The site on this target, a DUF4440 domain-containing protein from Actinomycetes, poses an awkward chemical problem: a binder has to cover a surface of mostly small side chains and a few leucines while accommodating the acidic groups scattered around them.

Target sequence: MVDLTLDRLLDLERQGWDALCRSTGGAHYGDLMTRVALMVLVDGSVLDRDAVVASLDGAPPWDSYELHDVRRVGLGEGAAALVYRARAVRGDEAPFVALMASTYVVVDGEPRLALYQQTTATHGS

Starting binder, a 64-residue minibinder: GLSKSELRSILRRAFVREFSRIKRDAIANGEDDDDNFSPATQRKLAALARAYNAGMREIYDLPQ

Modelled complex:
């Protein structure tokens, strides 16, 4: 039985960001997401697994990323979320900054991504 | 003008809207919601994805 510890969740999340840095996010998230998983992006887009796979294969790569203020939220047996602040840069564009929540579940002994949510950190107060 | 981030957001929202419409039409025509869409539907989805990714690459290549 895989254990969704803080370190395991962080490792899984870093693998995803690494894939985005290599423009292999479609393949990575296609394998990682559950069948019904959704990505809820800061721009208001909601993508199912098919849409994620179709759209991330050619996505422009991030140059680098940093993950800060990482926290684990336990959701009972076989489920937990990682909450953190992301900062990512590419080219000379303004950095992407968001609060992130990634919810993982164990399916058939393997961790799978059930929900991927971005919350804007730049929304005016 | 629009920033690269704003252009990407516009393109992504259009992609998601059309991707969803193609899938809904396929399901309404009796095609499968278990990822067994017909070759014709698969070609439509692939063509849309190619157009989206080409647009994203063009935005990436724009001057700052």

All structures and binding changes described here are computational predictions, and none has been observed in an experiment. Every change is made in the binder, and each variant is compared with the reference, meaning the best design up to that point.

Y52F leaves predicted binding about where it was. Tyr52, on the binder's second helix, rests against target Ser55, and phenylalanine does the same. The ring seems to supply this contact, with little to gain or lose from the hydroxyl in the starting design.

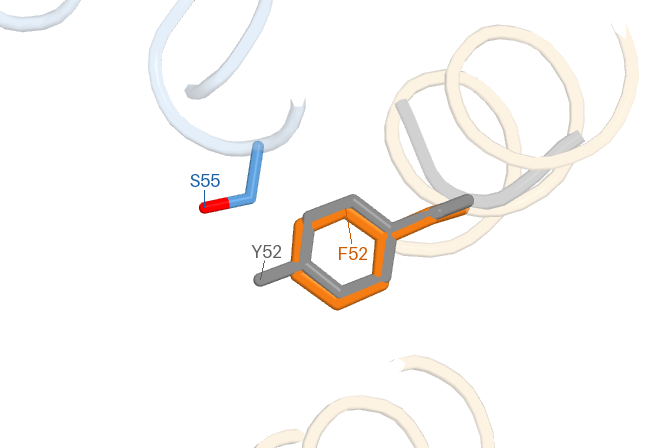
Y52F beside target Ser55, with the old side chain in gray, the new one in orange and target residues in blue. Throughout, dashed lines are the polar contacts of just the one model drawn; the text goes by what most predictions agree on, which may be fewer bonds.

With S20N, the model again sees no real difference in binding. Position 20 is on the first helix, but neither serine nor asparagine makes lasting contact with the target, so this polar exchange probably has little to act on.

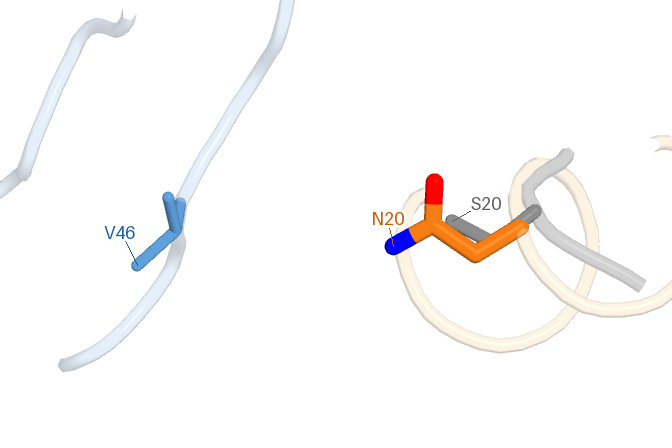
S20N, shown with target Val46.

R8Y/R13K/K23F is much less likely to bind, by the model, which cannot place it on the target with confidence. In the reference, binder Arg8 forms a salt bridge with target Glu93, Arg13 grazes target Asp43 and Ser45, and Lys23 pairs with target Asp48 and Asp50. Aromatic rings at 8 and 23 cannot replace those charge pairs. That is a plausible cause, although the three changes cannot be judged separately.

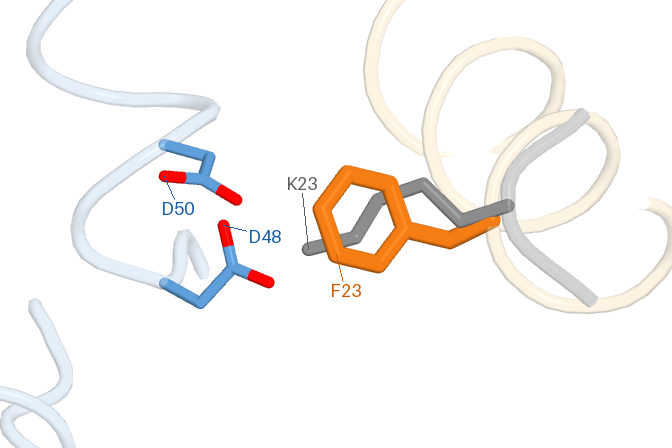
K23F near target Asp48 and Asp50, with the variant laid onto the reference's pose.

F15H makes predicted binding far weaker and also leaves no reliable pose. Phe15, on the binder's first helix, lies against Ala51 and Ser55 of a target helix. Histidine is still aromatic, but it is smaller and more polar, and burying its nitrogens without hydrogen-bond partners would be costly.

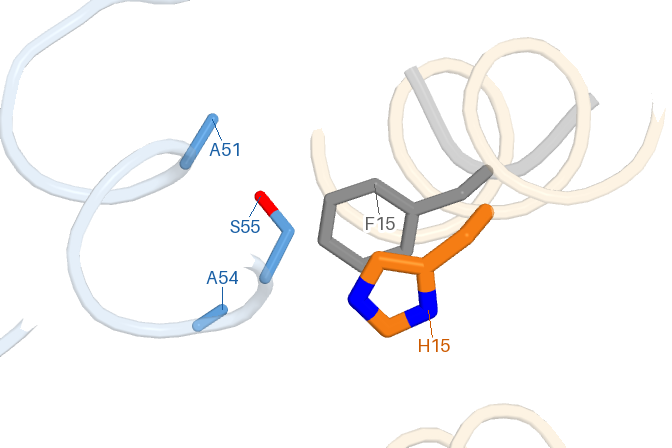
F15H with target Ala51, Ala54 and Ser55.

For K4R, predicted binding is essentially unchanged. Lys4, near the start of the first helix, touches target Glu93 and forms a salt bridge with it. Arginine preserves both interactions and also reaches target Asp92, while binder Ala49 loses its packing against target Ala54. The added charge pair brings no net benefit, so lysine stays.

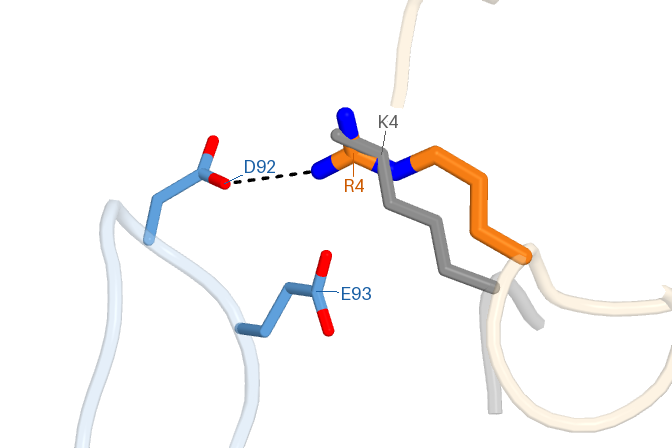
K4R with target Asp92 and Glu93.

S9G gives stronger predicted binding. Ser9, on the first helix, sits against target Asp43, whereas glycine hardly touches it. Elsewhere, binder Arg13 now packs against target Gly44 and binder Met56 against target Gly58 and Ala59, though binder Asn53 loses a hydrogen bond to the backbone of target Ala54. Glycine usually destabilizes a helix, but removing the side chain here may let the binder settle more comfortably against the target loop. This variant becomes the reference.

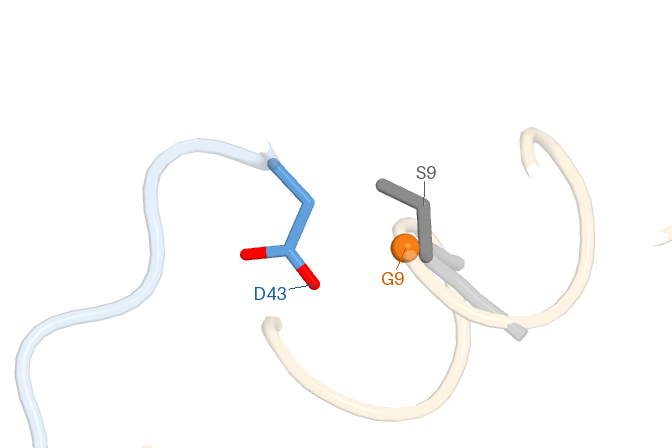
S9G next to target Asp43.

By the model, R8H/R13Y/F15W is far less likely to bind. Binder His8 has no stable contact where arginine paired with target Glu93. Tyr13 still touches target Gly44 but lacks arginine's hydrogen bond to the Asp43 backbone. Trp15 covers more than phenylalanine did, reaching target Ala51 and Ala54 as well as Ser55. The lost polar interactions may outweigh that coverage, or the larger ring may itself fit poorly; this combination cannot tell us which.

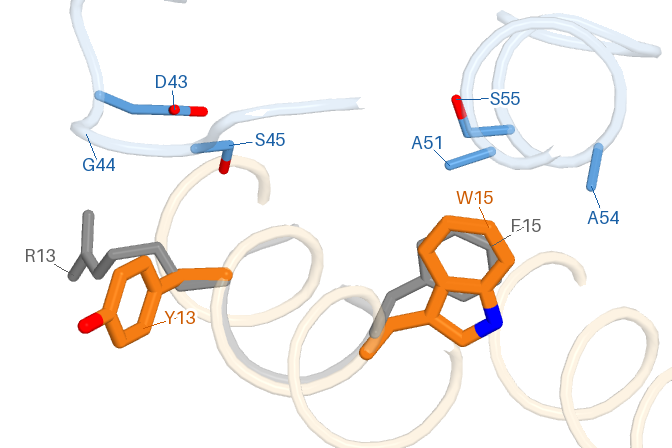
F15W and R13Y with target Asp43, Gly44, Ser45, Ala51, Ala54 and Ser55.

A49D weakens predicted binding. On the second helix, both the alanine and the aspartate only brush target Ala54. Binder Tyr52 gains a hydrogen bond to the backbone of target Ser55, while binder Met56 loses target Ala59. The contacts offer no clear explanation, though an added carboxylate may be unwelcome near an already acidic surface.

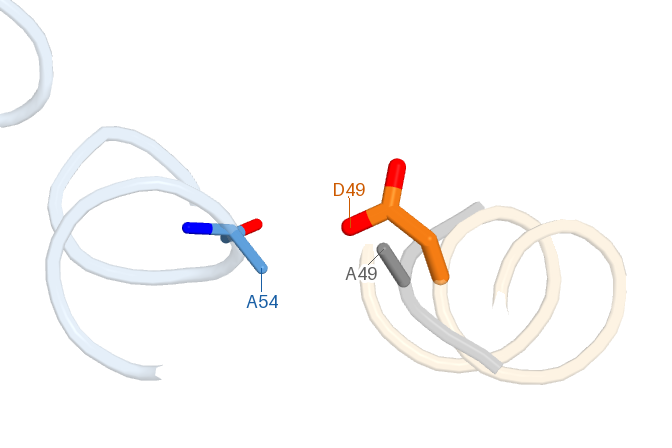
A49D beside target Ala54.

Predicted binding is also weaker with K4H. Binder Lys4 lies against target Glu93, but the shorter, mostly neutral histidine makes no persistent contact. Binder Met56 also comes away from target Gly58 and Ala59, and contacts gained by binder Asn53 and Tyr60 apparently do not compensate. Since arginine was tolerated earlier, length and positive charge look useful at position 4.

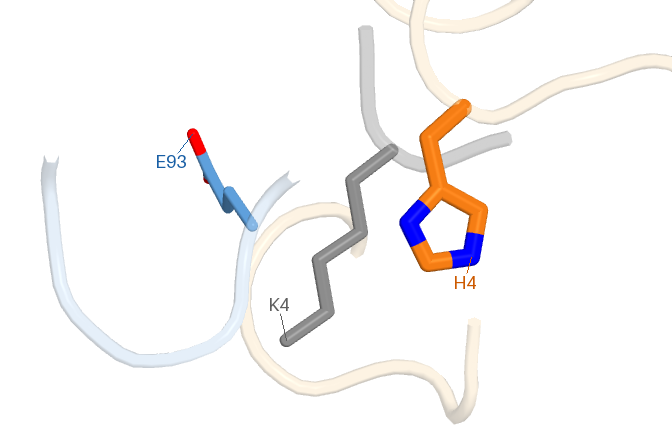
K4H with target Glu93.

A49Q is about as likely to bind as the reference, by the model. Glutamine packs against target Ala54 and hydrogen-bonds to its backbone, where alanine barely reached. That extra bond may only repay the cost of ordering a flexible side chain and stripping its water. There is evidently room here, which suggests that aspartate's difficulty was charge more than bulk. Alanine is retained.

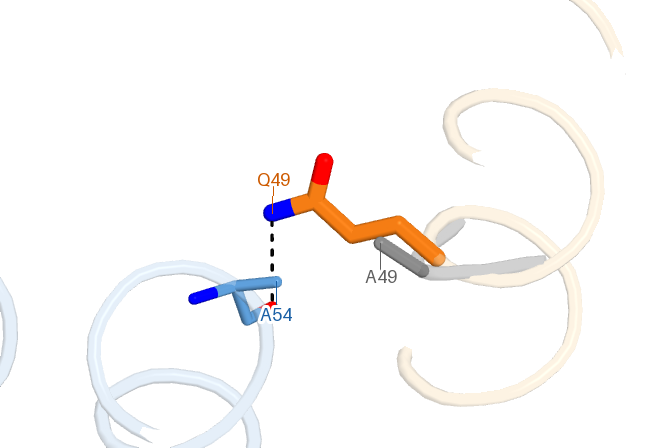
A49Q beside target Ala54.

Next comes V16L, for which predicted binding is weaker. Val16, on the first helix, packs against Leu47 in a target strand. Leucine keeps that contact and adds target Ser45, but binder Met56 loses touch with target Ala59. The longer side chain may prop the binder slightly out of position, so more hydrophobic bulk is not automatically an advantage.

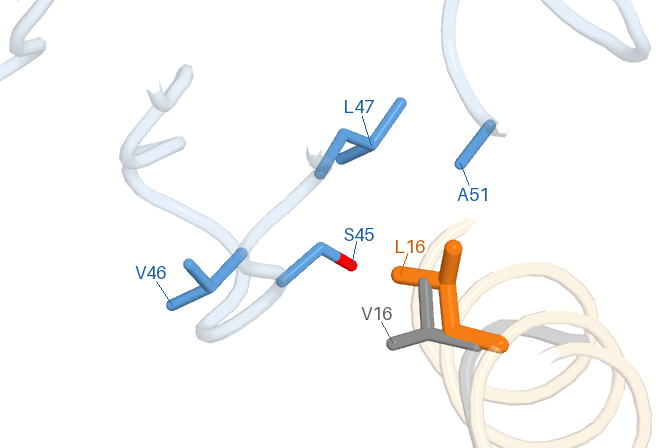
V16L with target Ser45, Val46, Leu47 and Ala51.

F15E is far less likely to bind, according to the model, and no dependable pose emerges. The ring that covered target Ser55 gives way to a carboxylate, which would be expensive to bury near the target's own acids. Together with the histidine result, this suggests that binder position 15 needs a sizeable nonpolar group.

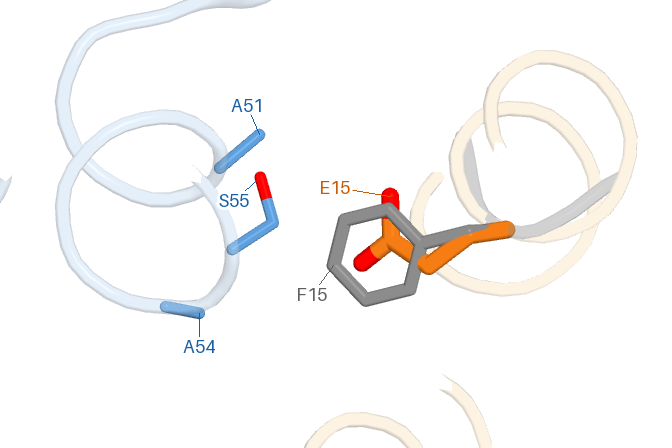
F15E near target Ala51, Ala54 and Ser55, with the variant laid onto the reference's pose.

With R12Q, predicted binding becomes much weaker. Arg12, on the first helix, does two jobs: it packs against target Leu41 and Ser45, and it forms a salt bridge with target Asp43. Glutamine merely touches Asp43, giving up both the charge pair and the packing against the strands. Binder Met56 loses target Gly58 and Ala59 as well.

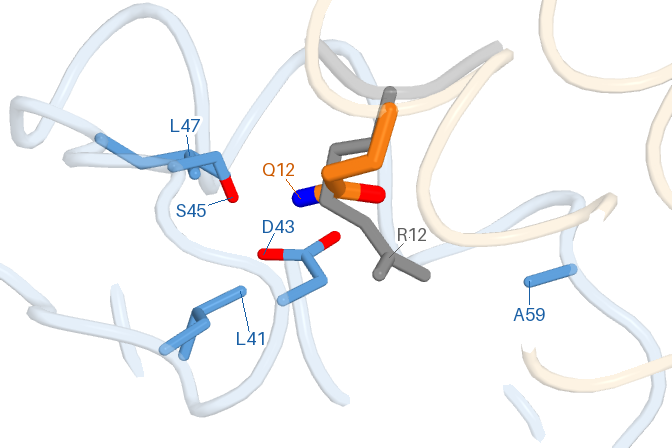
R12Q with target Leu41, Asp43, Ser45, Leu47 and Ala59.

R12F weakens predicted binding too, though less severely. Phenylalanine packs against target Leu41, Leu47 and Ser55 but cannot pair with Asp43. Binder Arg13 also loses its hold on target Asp43 and Gly44, and binder Lys4 leaves target Glu93. A reasonable reading is that the ring replaces some of arginine's packing, while only arginine among those tried offers packing and charge together.

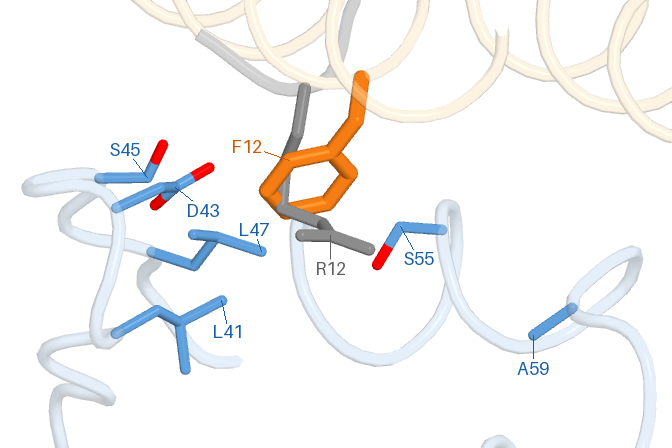
R12F with target Leu41, Asp43, Ser45, Leu47, Ser55 and Ala59.

The model rates R13N as less likely to bind. One residue further along the helix, Arg13 hydrogen-bonds to the backbone of target Asp43 and lies against target Gly44. Asparagine keeps the hydrogen bond but loses the Gly44 contact. Arginine's reach, and perhaps its charge beside this acidic loop, therefore seems to matter beyond the hydrogen bond.

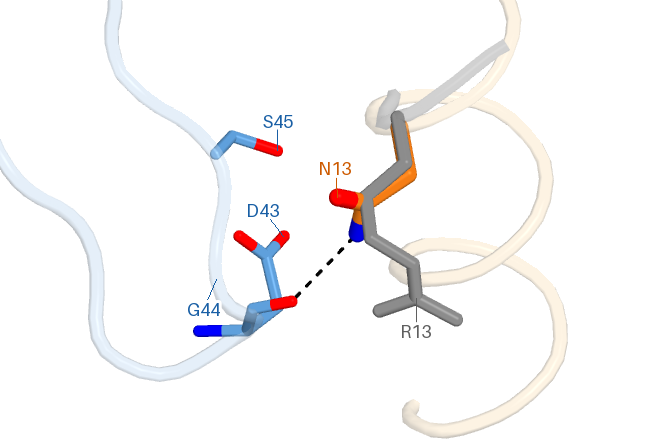
R13N with target Asp43, Gly44 and Ser45.

Y52F, now made in the design carrying Gly9, strengthens predicted binding. Either ring packs against target Ser55, so the contacts do not account for the gain. Possibly the altered fit after S9G makes the hydroxyl a liability. A change that is neutral in one background can evidently help in another, and this variant becomes the reference.

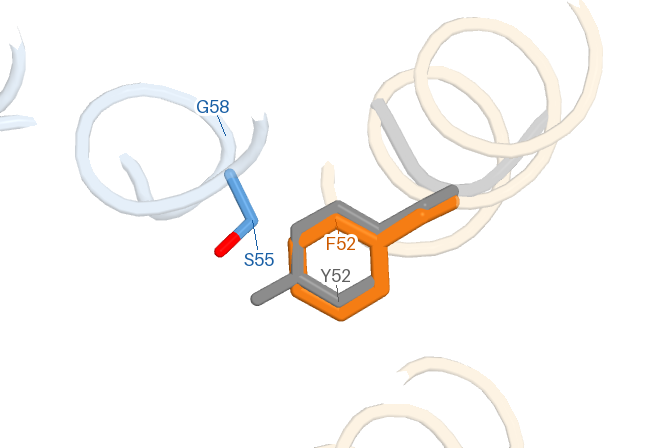
Y52F with target Ser55 and Gly58.

N29A has no appreciable effect on predicted binding. At this position late in the first helix, neither residue holds a contact with the target. Alanine generally suits a helix better than asparagine, but no benefit shows here, and Asn29 remains.

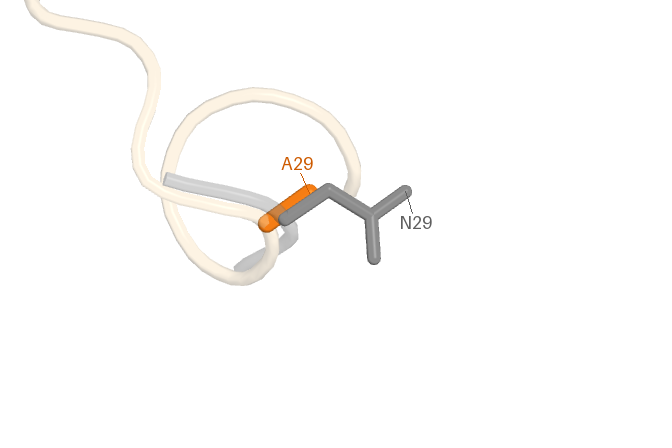
N29A, with no target residue near enough to be drawn.

For D33P/N53F/Y60K, predicted binding is stronger. Position 33, in the binder's connecting loop, has no lasting target contact as either aspartate or proline. On the second helix, Asn53 touched target Gly58, and phenylalanine extends across target Ser55, Asp57 and Gly58. Lys60 packs against target Pro60, as tyrosine did. Binder Arg8 gains contact with that proline too, while binder Lys4 loses its salt bridge with target Glu93.

Broader coverage by Phe53 is an attractive explanation, but proline may stiffen the loop, and together the changes make the binder more positive opposite an acidic site. None is tested alone, so the credit belongs to the set, and all three are carried forward.

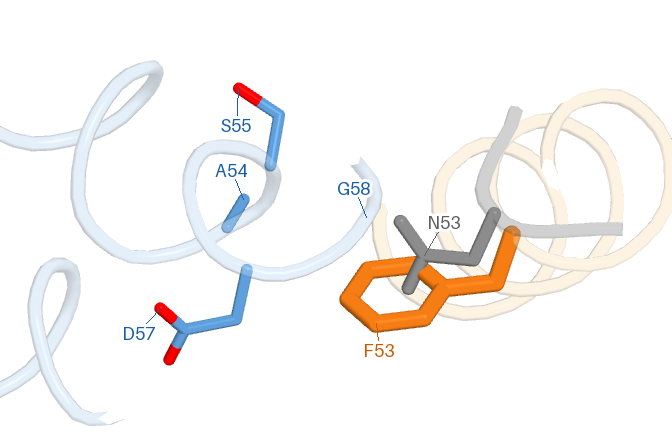
N53F with target Ala54, Ser55, Asp57 and Gly58.

That last variant is the best design overall, differing from the start by S9G/D33P/Y52F/N53F/Y60K. Its predicted binding is far stronger than the starting design's, and the model is confident about its interface.

Final binder: GLSKSELRGILRRAFVREFSRIKRDAIANGEDPDDNFSPATQRKLAALARAFFAGMREIKDLPQ

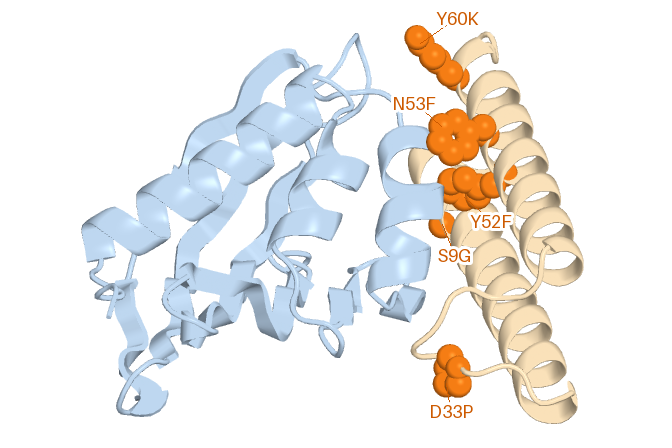
The whole final complex, with the target in pale blue, the binder in pale orange and side chains that differ from the start as orange spheres.

For this target, the predictions favor a nonpolar face bordered by long, positively charged side chains. On the binder's first helix, Phe15 covers target Ser55 and the compact Val16 meets target Leu47. Binder Phe19, never varied, lies over target Asp50, Ala51 and Ala54. From the second helix, Phe52, Phe53 and Met56 cover the target's Ser55 to Gly58 stretch, with Phe53 supported only as part of a combination.

Around that face, the model prefers binder Arg12 for both packing and pairing with target Asp43, Arg13 against target Asp43 and Gly44, and glycine over serine at position 9. Lysine or arginine serves at binder position 4, near target Glu93. Binder Arg8 and Lys23 pair with target Glu93 and Asp48/Asp50 respectively and look worth keeping, although they were only replaced alongside other changes.

The changes to avoid, by these predictions, are polar or acidic residues at binder position 15, loss of arginine at 12 or 13, leucine at 16, histidine at 4 and aspartate at 49.